# Fitting a helical minibinder to an ABM domain

A helix is a fairly rigid scaffold, and the site it must cover here is chemically mixed. On this ABM domain-containing protein from leotiomyceta, hydrophobic side chains from helices and strands lie among lysines, glutamates and glutamines. The problem is to cover the nonpolar surface without crowding it or leaving polar groups short of partners.

Target sequence: MSVEPYIILAIISPKLEKFDEVFGLLDGLIKGVKDKEPDCELFQAHREVNLQSGPEEIFMIERFKDIEAVVFHQKNPAFLAFGEAVTKGNLLTKPLFIKVIQPVKGFARA

Starting binder, 81 residues: SEERRERRREAIRELAELYRESRRAYRAVAAAEASSSSSSSDDNEHNERLLQFLHQKLVLMQQLVFFLNSEERRLFMRFLR

In silico complex, binder last:
């Protein structure tokens, strides 16, 4: 039996001169996920508080109720449009870093 | 519940379809790039990013497959054919 929920950790690495463009594209993506994906429980972009090395990156933390929710996300036009925009514009310095993870220890406060 | 099991089975079918489509797209772009003699650096960078994007989609779907139990993985393989 698979363990739920599914957490996606993603790092988006914009070219230095393209950061604002990529950051702006996230508005459309986030709206599309919020509007169409009721089983996406969390979908947040984060910026580094203290840049440690290299160009600034954007850290996505995404939580999906189950695998059905993740598969649905893969078909969302907003997700596809974000992927197309960053690809056509050559906006990234390196491939998206993506890990699928699940909670195994720890806690969350209410 | 039986409804939840049916929904999950359908999601596995959809995952296999998405994987097949992405794999086909990856192979087509890779084949086109291998035969290309384009002098445009923008075209070359675009094709590299497209391959990287498709690769990341495939990796994500493979990671999702690892979260399936063995019966569900066999179902995924059946649908993938």

All structures and binding outcomes here come from computation, and none has been measured. Each variant is made from the best design so far, the incumbent, and is compared with it. Substitutions always refer to the binder, whose first two helices face the target.

## Contacts along the two helices

The first variant combines Leu18Phe and Phe53Asn. In the starting binder, Leu18 on helix 1 rests against target Lys75, and Phe53 on helix 2 covers target Gly83. The variant scores below the incumbent. Phe18 spreads over target Val71, Gln74 and Lys75, while Asn53 hydrogen bonds to target Thr87. Glycine leaves room for a ring to lie close against a helix, so losing that cover may be costly, though either substitution could be responsible.

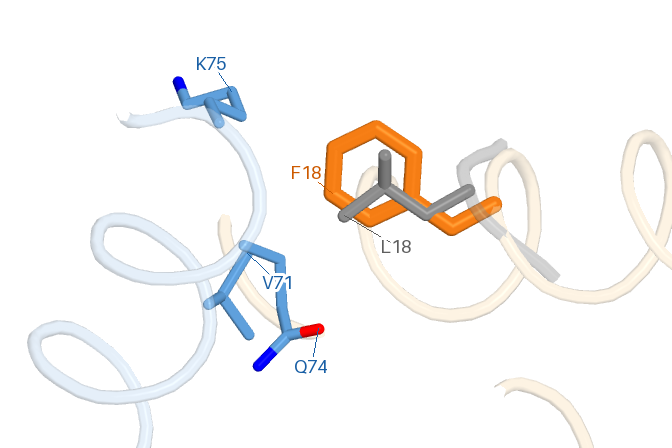
Leu18Phe beside target Val71, Gln74 and Lys75, with the old side chain gray, the new one orange and target residues blue. The close-ups each come from a single predicted structure, whose polar contacts are dashed; the discussion ignores those that don't recur across predictions.

Arg4Glu and Glu45His come next. Binder Arg4, on helix 1, only grazes target Asp66 and Glu68, whereas Glu45, on helix 2, forms a salt bridge with target Lys15 and touches target Asn90. Predicted affinity decreases. His45 finds no steady partner, and the binder's new Glu4 brings negative charge near target Glu68. The lost ion pair and the added repulsion are both plausible causes.

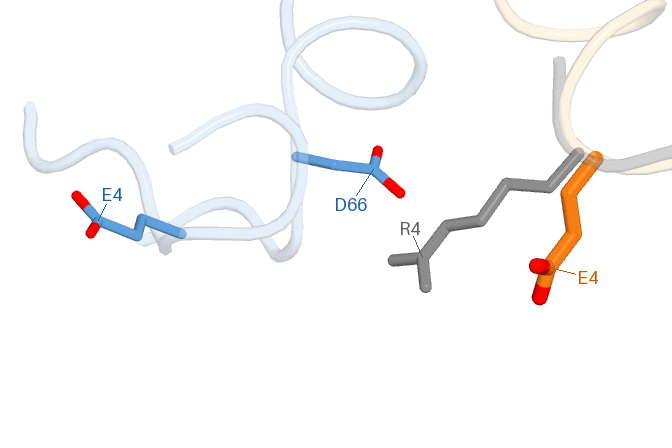
Arg4Glu with target Glu4 and Asp66.

Met61Leu alters a helix 2 residue that has no steady contact with the target. The variant is a better predicted binder and becomes the incumbent. Leu61 makes no steady contact either, so the interface does not explain the gain. Leucine is less flexible than methionine and may help the binder hold its shape.

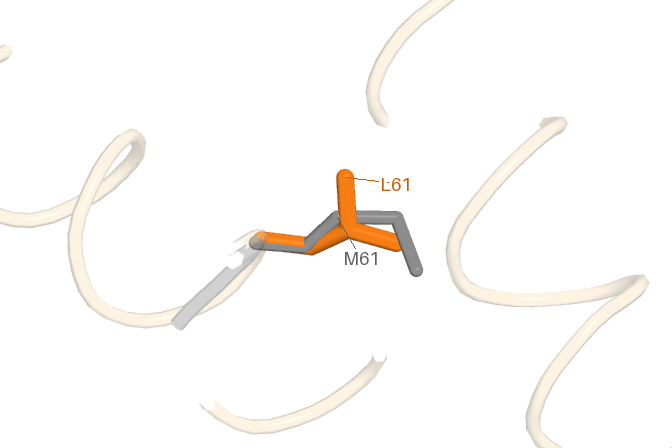
Met61Leu, with no target residue near enough to be drawn.

## The strand surface and its rim

Arg8Lys is paired with Phe67Lys. Binder Arg8, on helix 1, hydrogen bonds to target Ser2 and lies against target Glu68. Phe67, at the end of helix 2, covers target Tyr6, Val100 and Gln102. Predicted binding is about unchanged, and the incumbent stays. Of those partners, binder Lys8 keeps only Glu68 and binder Lys67 only Tyr6. The lost contacts may be worth little, or the two effects may offset each other.

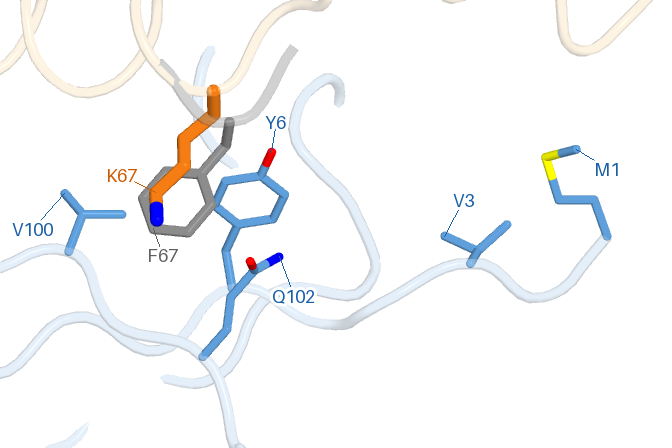
Phe67Lys among target Met1, Val3, Tyr6, Val100 and Gln102.

Leu60Tyr enlarges a helix 2 side chain that only just reaches target Gln74, Ile98 and Val100. The variant scores level with the incumbent and is not kept. Tyr60 sits against all three and against target Ile8, and it hydrogen bonds to Gln74. Tyrosine suits a nonpolar patch with a polar edge, but binder Glu45 loses its salt bridge in this model, and such distant losses may cancel the benefit.

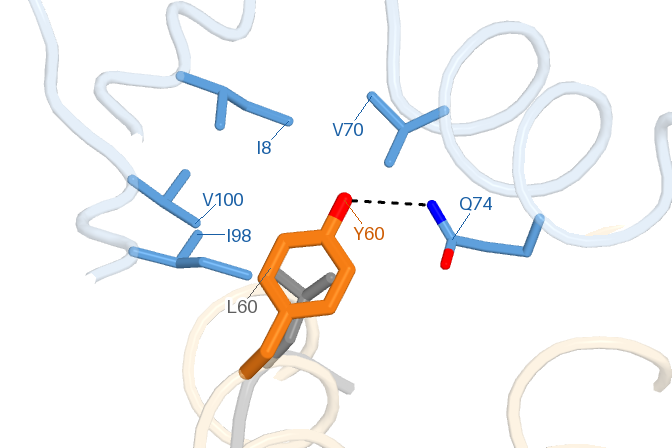
Leu60Tyr with target Ile8, Val70, Gln74, Ile98 and Val100.

Ala11His and Gln52Val change one residue on each helix. Binder Ala11 lies against target Glu68, and Gln52 against target Pro95. The variant scores far below the incumbent. No reliable bound arrangement emerges, so there are no new contacts to interpret. Histidine may be too large for the space alanine occupies, and valine is a poorer helix former than glutamine.

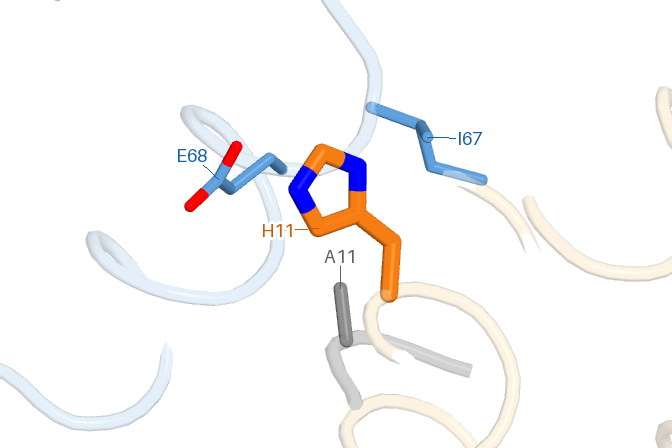
Ala11His next to target Ile67 and Glu68.

Leu64Val shortens a helix 2 residue that nestles against target Val70 and Val100. This is predicted to diminish binding. Val64 loses both partners and touches target Ile67 instead. With one carbon fewer, it probably fills too little of the hydrophobic space between the target's helix and strands.

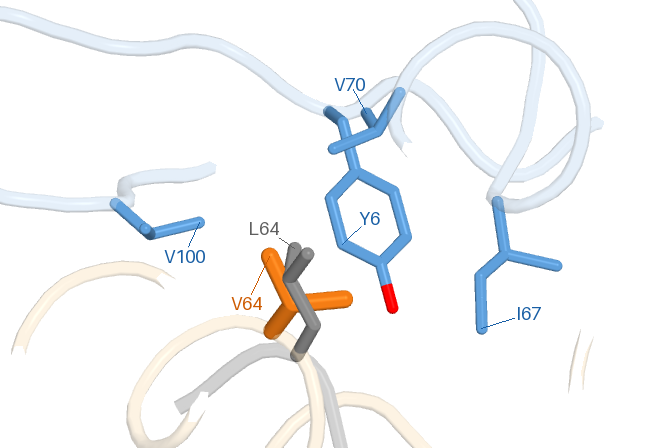
Leu64Val with target Tyr6, Ile67, Val70 and Val100.

Glu14Met and Phe67Asn are made together. Glu14, on helix 1, forms a salt bridge with target Lys75, and Phe67 covers target Tyr6, Val100 and Gln102. The result is a poorer predicted binder. Met14 leans on target Phe72 and Lys75, while binder Glu17 takes up the salt bridge. Asn67 touches and hydrogen bonds to target Tyr6 but loses the other two partners. Weaker polar pairing at 14 or shorter reach at 67 could account for the decline.

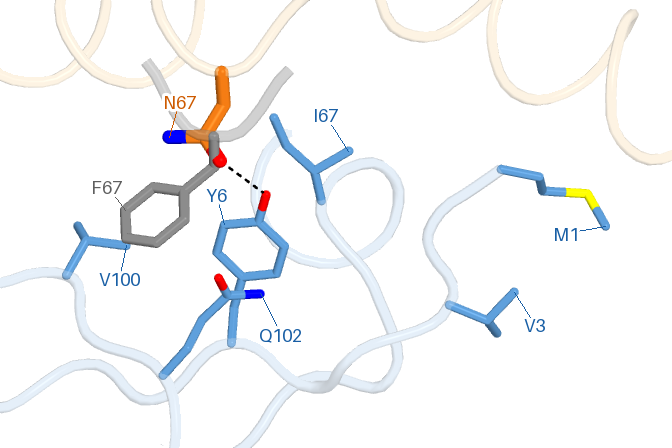
Phe67Asn with target Met1, Val3, Tyr6, Ile67, Val100 and Gln102.

## The two ends of helix 2 and their neighbors

Arg8Lys now accompanies His46Tyr. Binder Arg8 contacts target Ser2 and Glu68, and His46, early in helix 2, rests on target Thr87 and Lys88. Predicted affinity increases, and both substitutions enter the incumbent. Binder Lys8 lies against target Ile67 and Glu68, Tyr46 keeps the histidine's partners, and binder Arg49 gains a hydrogen bond to target Asn90. The larger ring may cover the hydrocarbon stem of target Lys88 better, but neither substitution is tested alone.

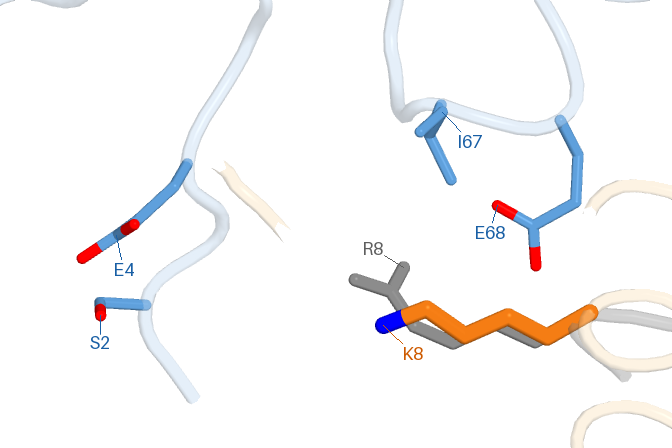
Arg8Lys with target Ser2, Glu4, Ile67 and Glu68.

Leu60Tyr and Phe67Lys are then combined. Binder Leu60 still makes only glancing contact with target Gln74, Ile98 and Val100, and Phe67 still covers target Tyr6, Val100 and Gln102. The pair is predicted to boost binding and is carried forward. Tyr60 again fills the patch by target Ile8, Ile98 and Val100 and hydrogen bonds to target Gln74. Binder Lys67 touches target Glu4 and Tyr6 and hydrogen bonds to target Gln102, which suits a long, charged side chain at a polar rim. Both appeared earlier in variants that changed little, so the gain may depend on their pairing or on the updated incumbent.

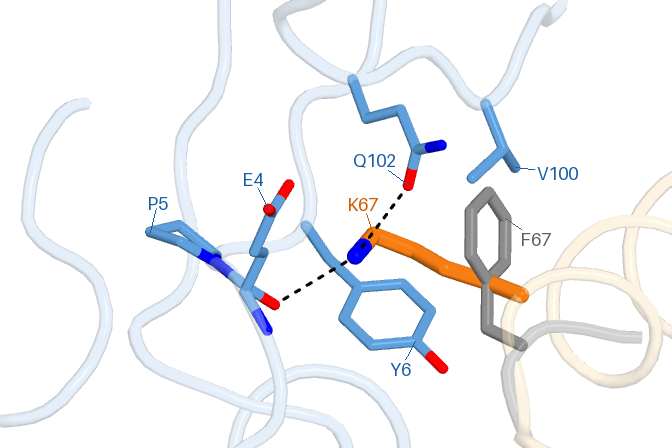
Phe67Lys with target Glu4, Pro5, Tyr6, Val100 and Gln102.

Leu64Ile changes shape without changing size. Binder Leu64 touches target Tyr6, Val70 and Val100, and its backbone hydrogen bonds to that tyrosine. The variant scores above the incumbent and replaces it. Ile64 retains the hydrogen bond and the contacts with Tyr6 and Val70, and exchanges Val100 for target Ile67 and Gln74. Nearby, binder Tyr60 reaches target Phe79 and Leu61 reaches target Gln74. Valine branches at the same carbon yet scored lower in an earlier background, so the fit probably needs isoleucine's length as well as its shape.

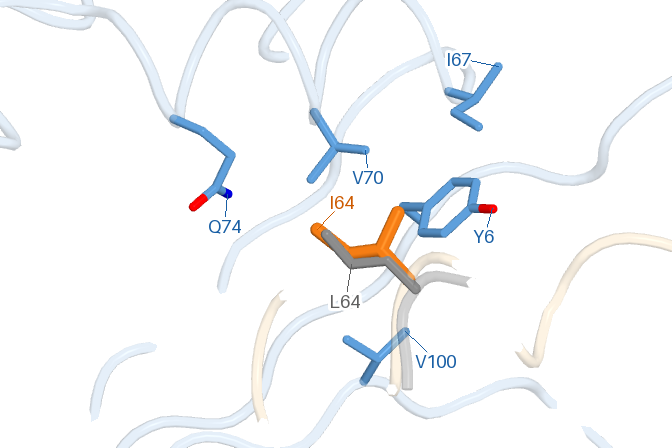
Leu64Ile with target Tyr6, Ile67, Val70, Gln74 and Val100.

## Helix 1 and the target's charged side chains

Ala11Pro is combined with Tyr46Glu. Binder Ala11 sits against target Glu68, and Tyr46 against target Lys88. Predicted affinity decreases sharply. Pro11 touches target Ile67 and Glu68, but binder Arg7 loses a salt bridge to Glu68, and Glu46 makes no steady contact despite its complementary charge. Proline lacks the amide hydrogen that a helix needs, so distortion of helix 1 may compound the loss of the ring.

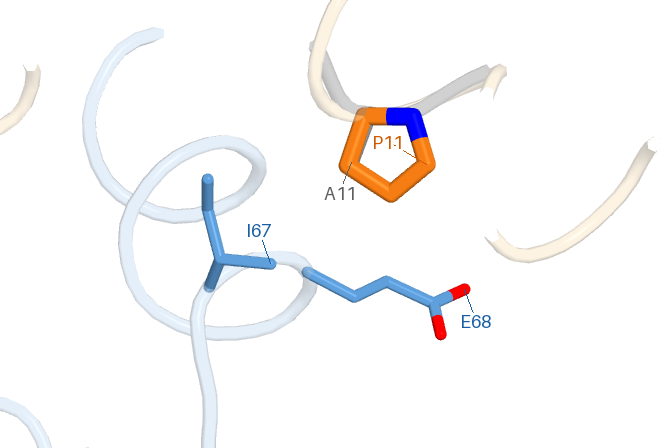
Ala11Pro beside target Ile67 and Glu68.

Glu14Pro and Glu72Pro replace two binder glutamates. Glu14 pairs with target Lys75, while Glu72, in helix 3, has no steady target partner. This variant is a much poorer predicted binder. The model cannot place it on the target with confidence. Prolines in two helices may disrupt the fold, and the one at 14 also removes a charged partner for the lysine.

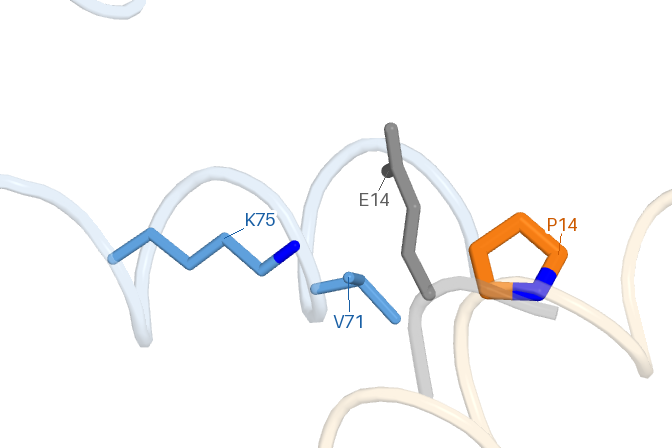
Glu14Pro near target Val71 and Lys75.

Leu18Lys comes with Arg49Asp. Binder Leu18 rests on target Gln74 and Lys75. Arg49, on helix 2, hydrogen bonds to the backbone of target Thr87 and lies against target Asn90. Together they are predicted to diminish binding greatly. Lys18 keeps only Gln74, perhaps repelled by the target's lysine, and Asp49 hardly reaches Asn90. Aspartate is short and cannot donate a hydrogen bond to a backbone carbonyl as arginine can, so either change could be damaging.

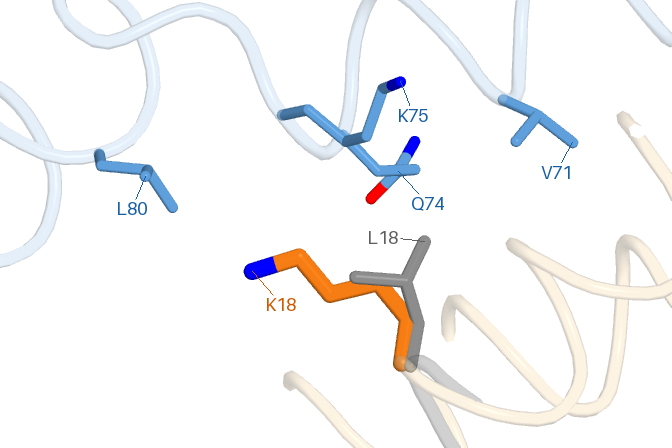
Leu18Lys with target Val71, Gln74, Lys75 and Leu80.

Arg4Lys exchanges one basic side chain for another at a binder position with no steady target contact. Predicted affinity holds about steady, and the incumbent remains. Lys4 merely brushes target Val3, as might be expected for a conservative change at the periphery.

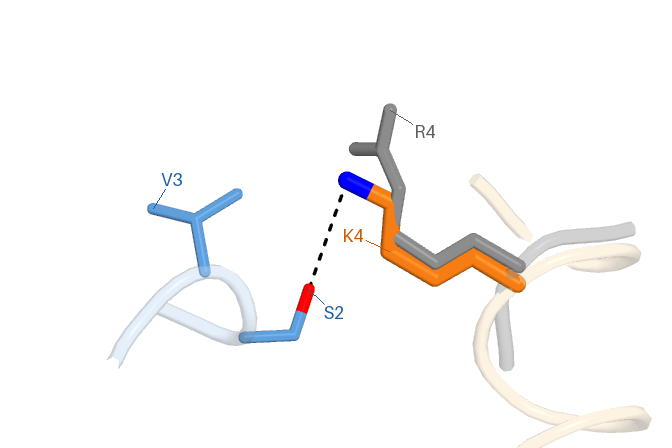
Arg4Lys near target Ser2 and Val3.

Glu14Gln is made with Leu50Tyr. Binder Glu14 forms its salt bridge with target Lys75, and Leu50, on helix 2, skims target Thr87. The variant scores about the same as the incumbent and is not adopted. Gln14 hydrogen bonds to the lysine, and Tyr50 is as marginal as the leucine was. A neutral polar partner may therefore suffice at 14.

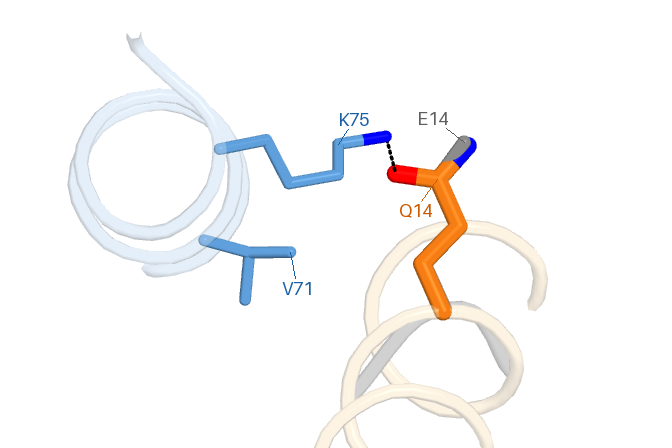
Glu14Gln with target Val71 and Lys75.

## The complete interface

The best design carries Arg8Lys, His46Tyr, Leu60Tyr, Met61Leu, Leu64Ile and Phe67Lys. It is a far better predicted binder than the starting design, and its interface is modelled with confidence.

Final binder: SEERRERKREAIRELAELYRESRRAYRAVAAAEASSSSSSSDDNEYNERLLQFLHQKLVYLQQIVFKLNSEERRLFMRFLR

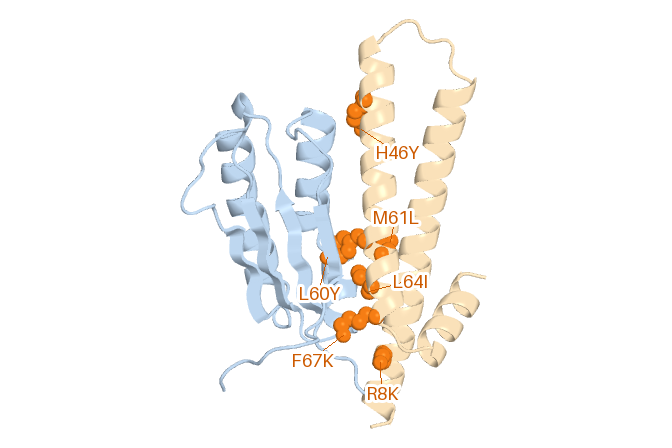
The whole final complex, with the target pale blue, the binder pale orange and side chains that differ from the start shown as orange spheres.

## What the target asks of a binder

The predictions favor a well-filled hydrophobic center on helix 2. Isoleucine at binder position 64, against target Tyr6, Ile67 and Val70, and leucine at 61 have the clearest support, since each improves predicted binding as a single substitution. Tyrosine at 60 covers target Phe79, Ile98 and Val100 and hydrogen bonds to target Gln74, although its benefit appears only alongside lysine at 67. That lysine forms a salt bridge with target Glu4 in the final model. Binder Gln63, never varied, hydrogen bonds to the backbone of target Ile98 and Val100.

Elsewhere the evidence comes from paired substitutions and is less certain. On helix 2, the predictions favor tyrosine at 46 against target Lys88, arginine at 49 for the backbone of target Thr87, and phenylalanine at 53 over target Gly83. On helix 1, they favor lysine at 8 by target Ile67, a small alanine at 11 by target Glu68, and leucine at 18 with glutamate or glutamine at 14 by target Lys75.

They disfavor shortening the side chain at 64. The largest predicted losses accompany prolines within helices, bulk at 11 together with valine at 52, and lysine at 18 together with aspartate at 49.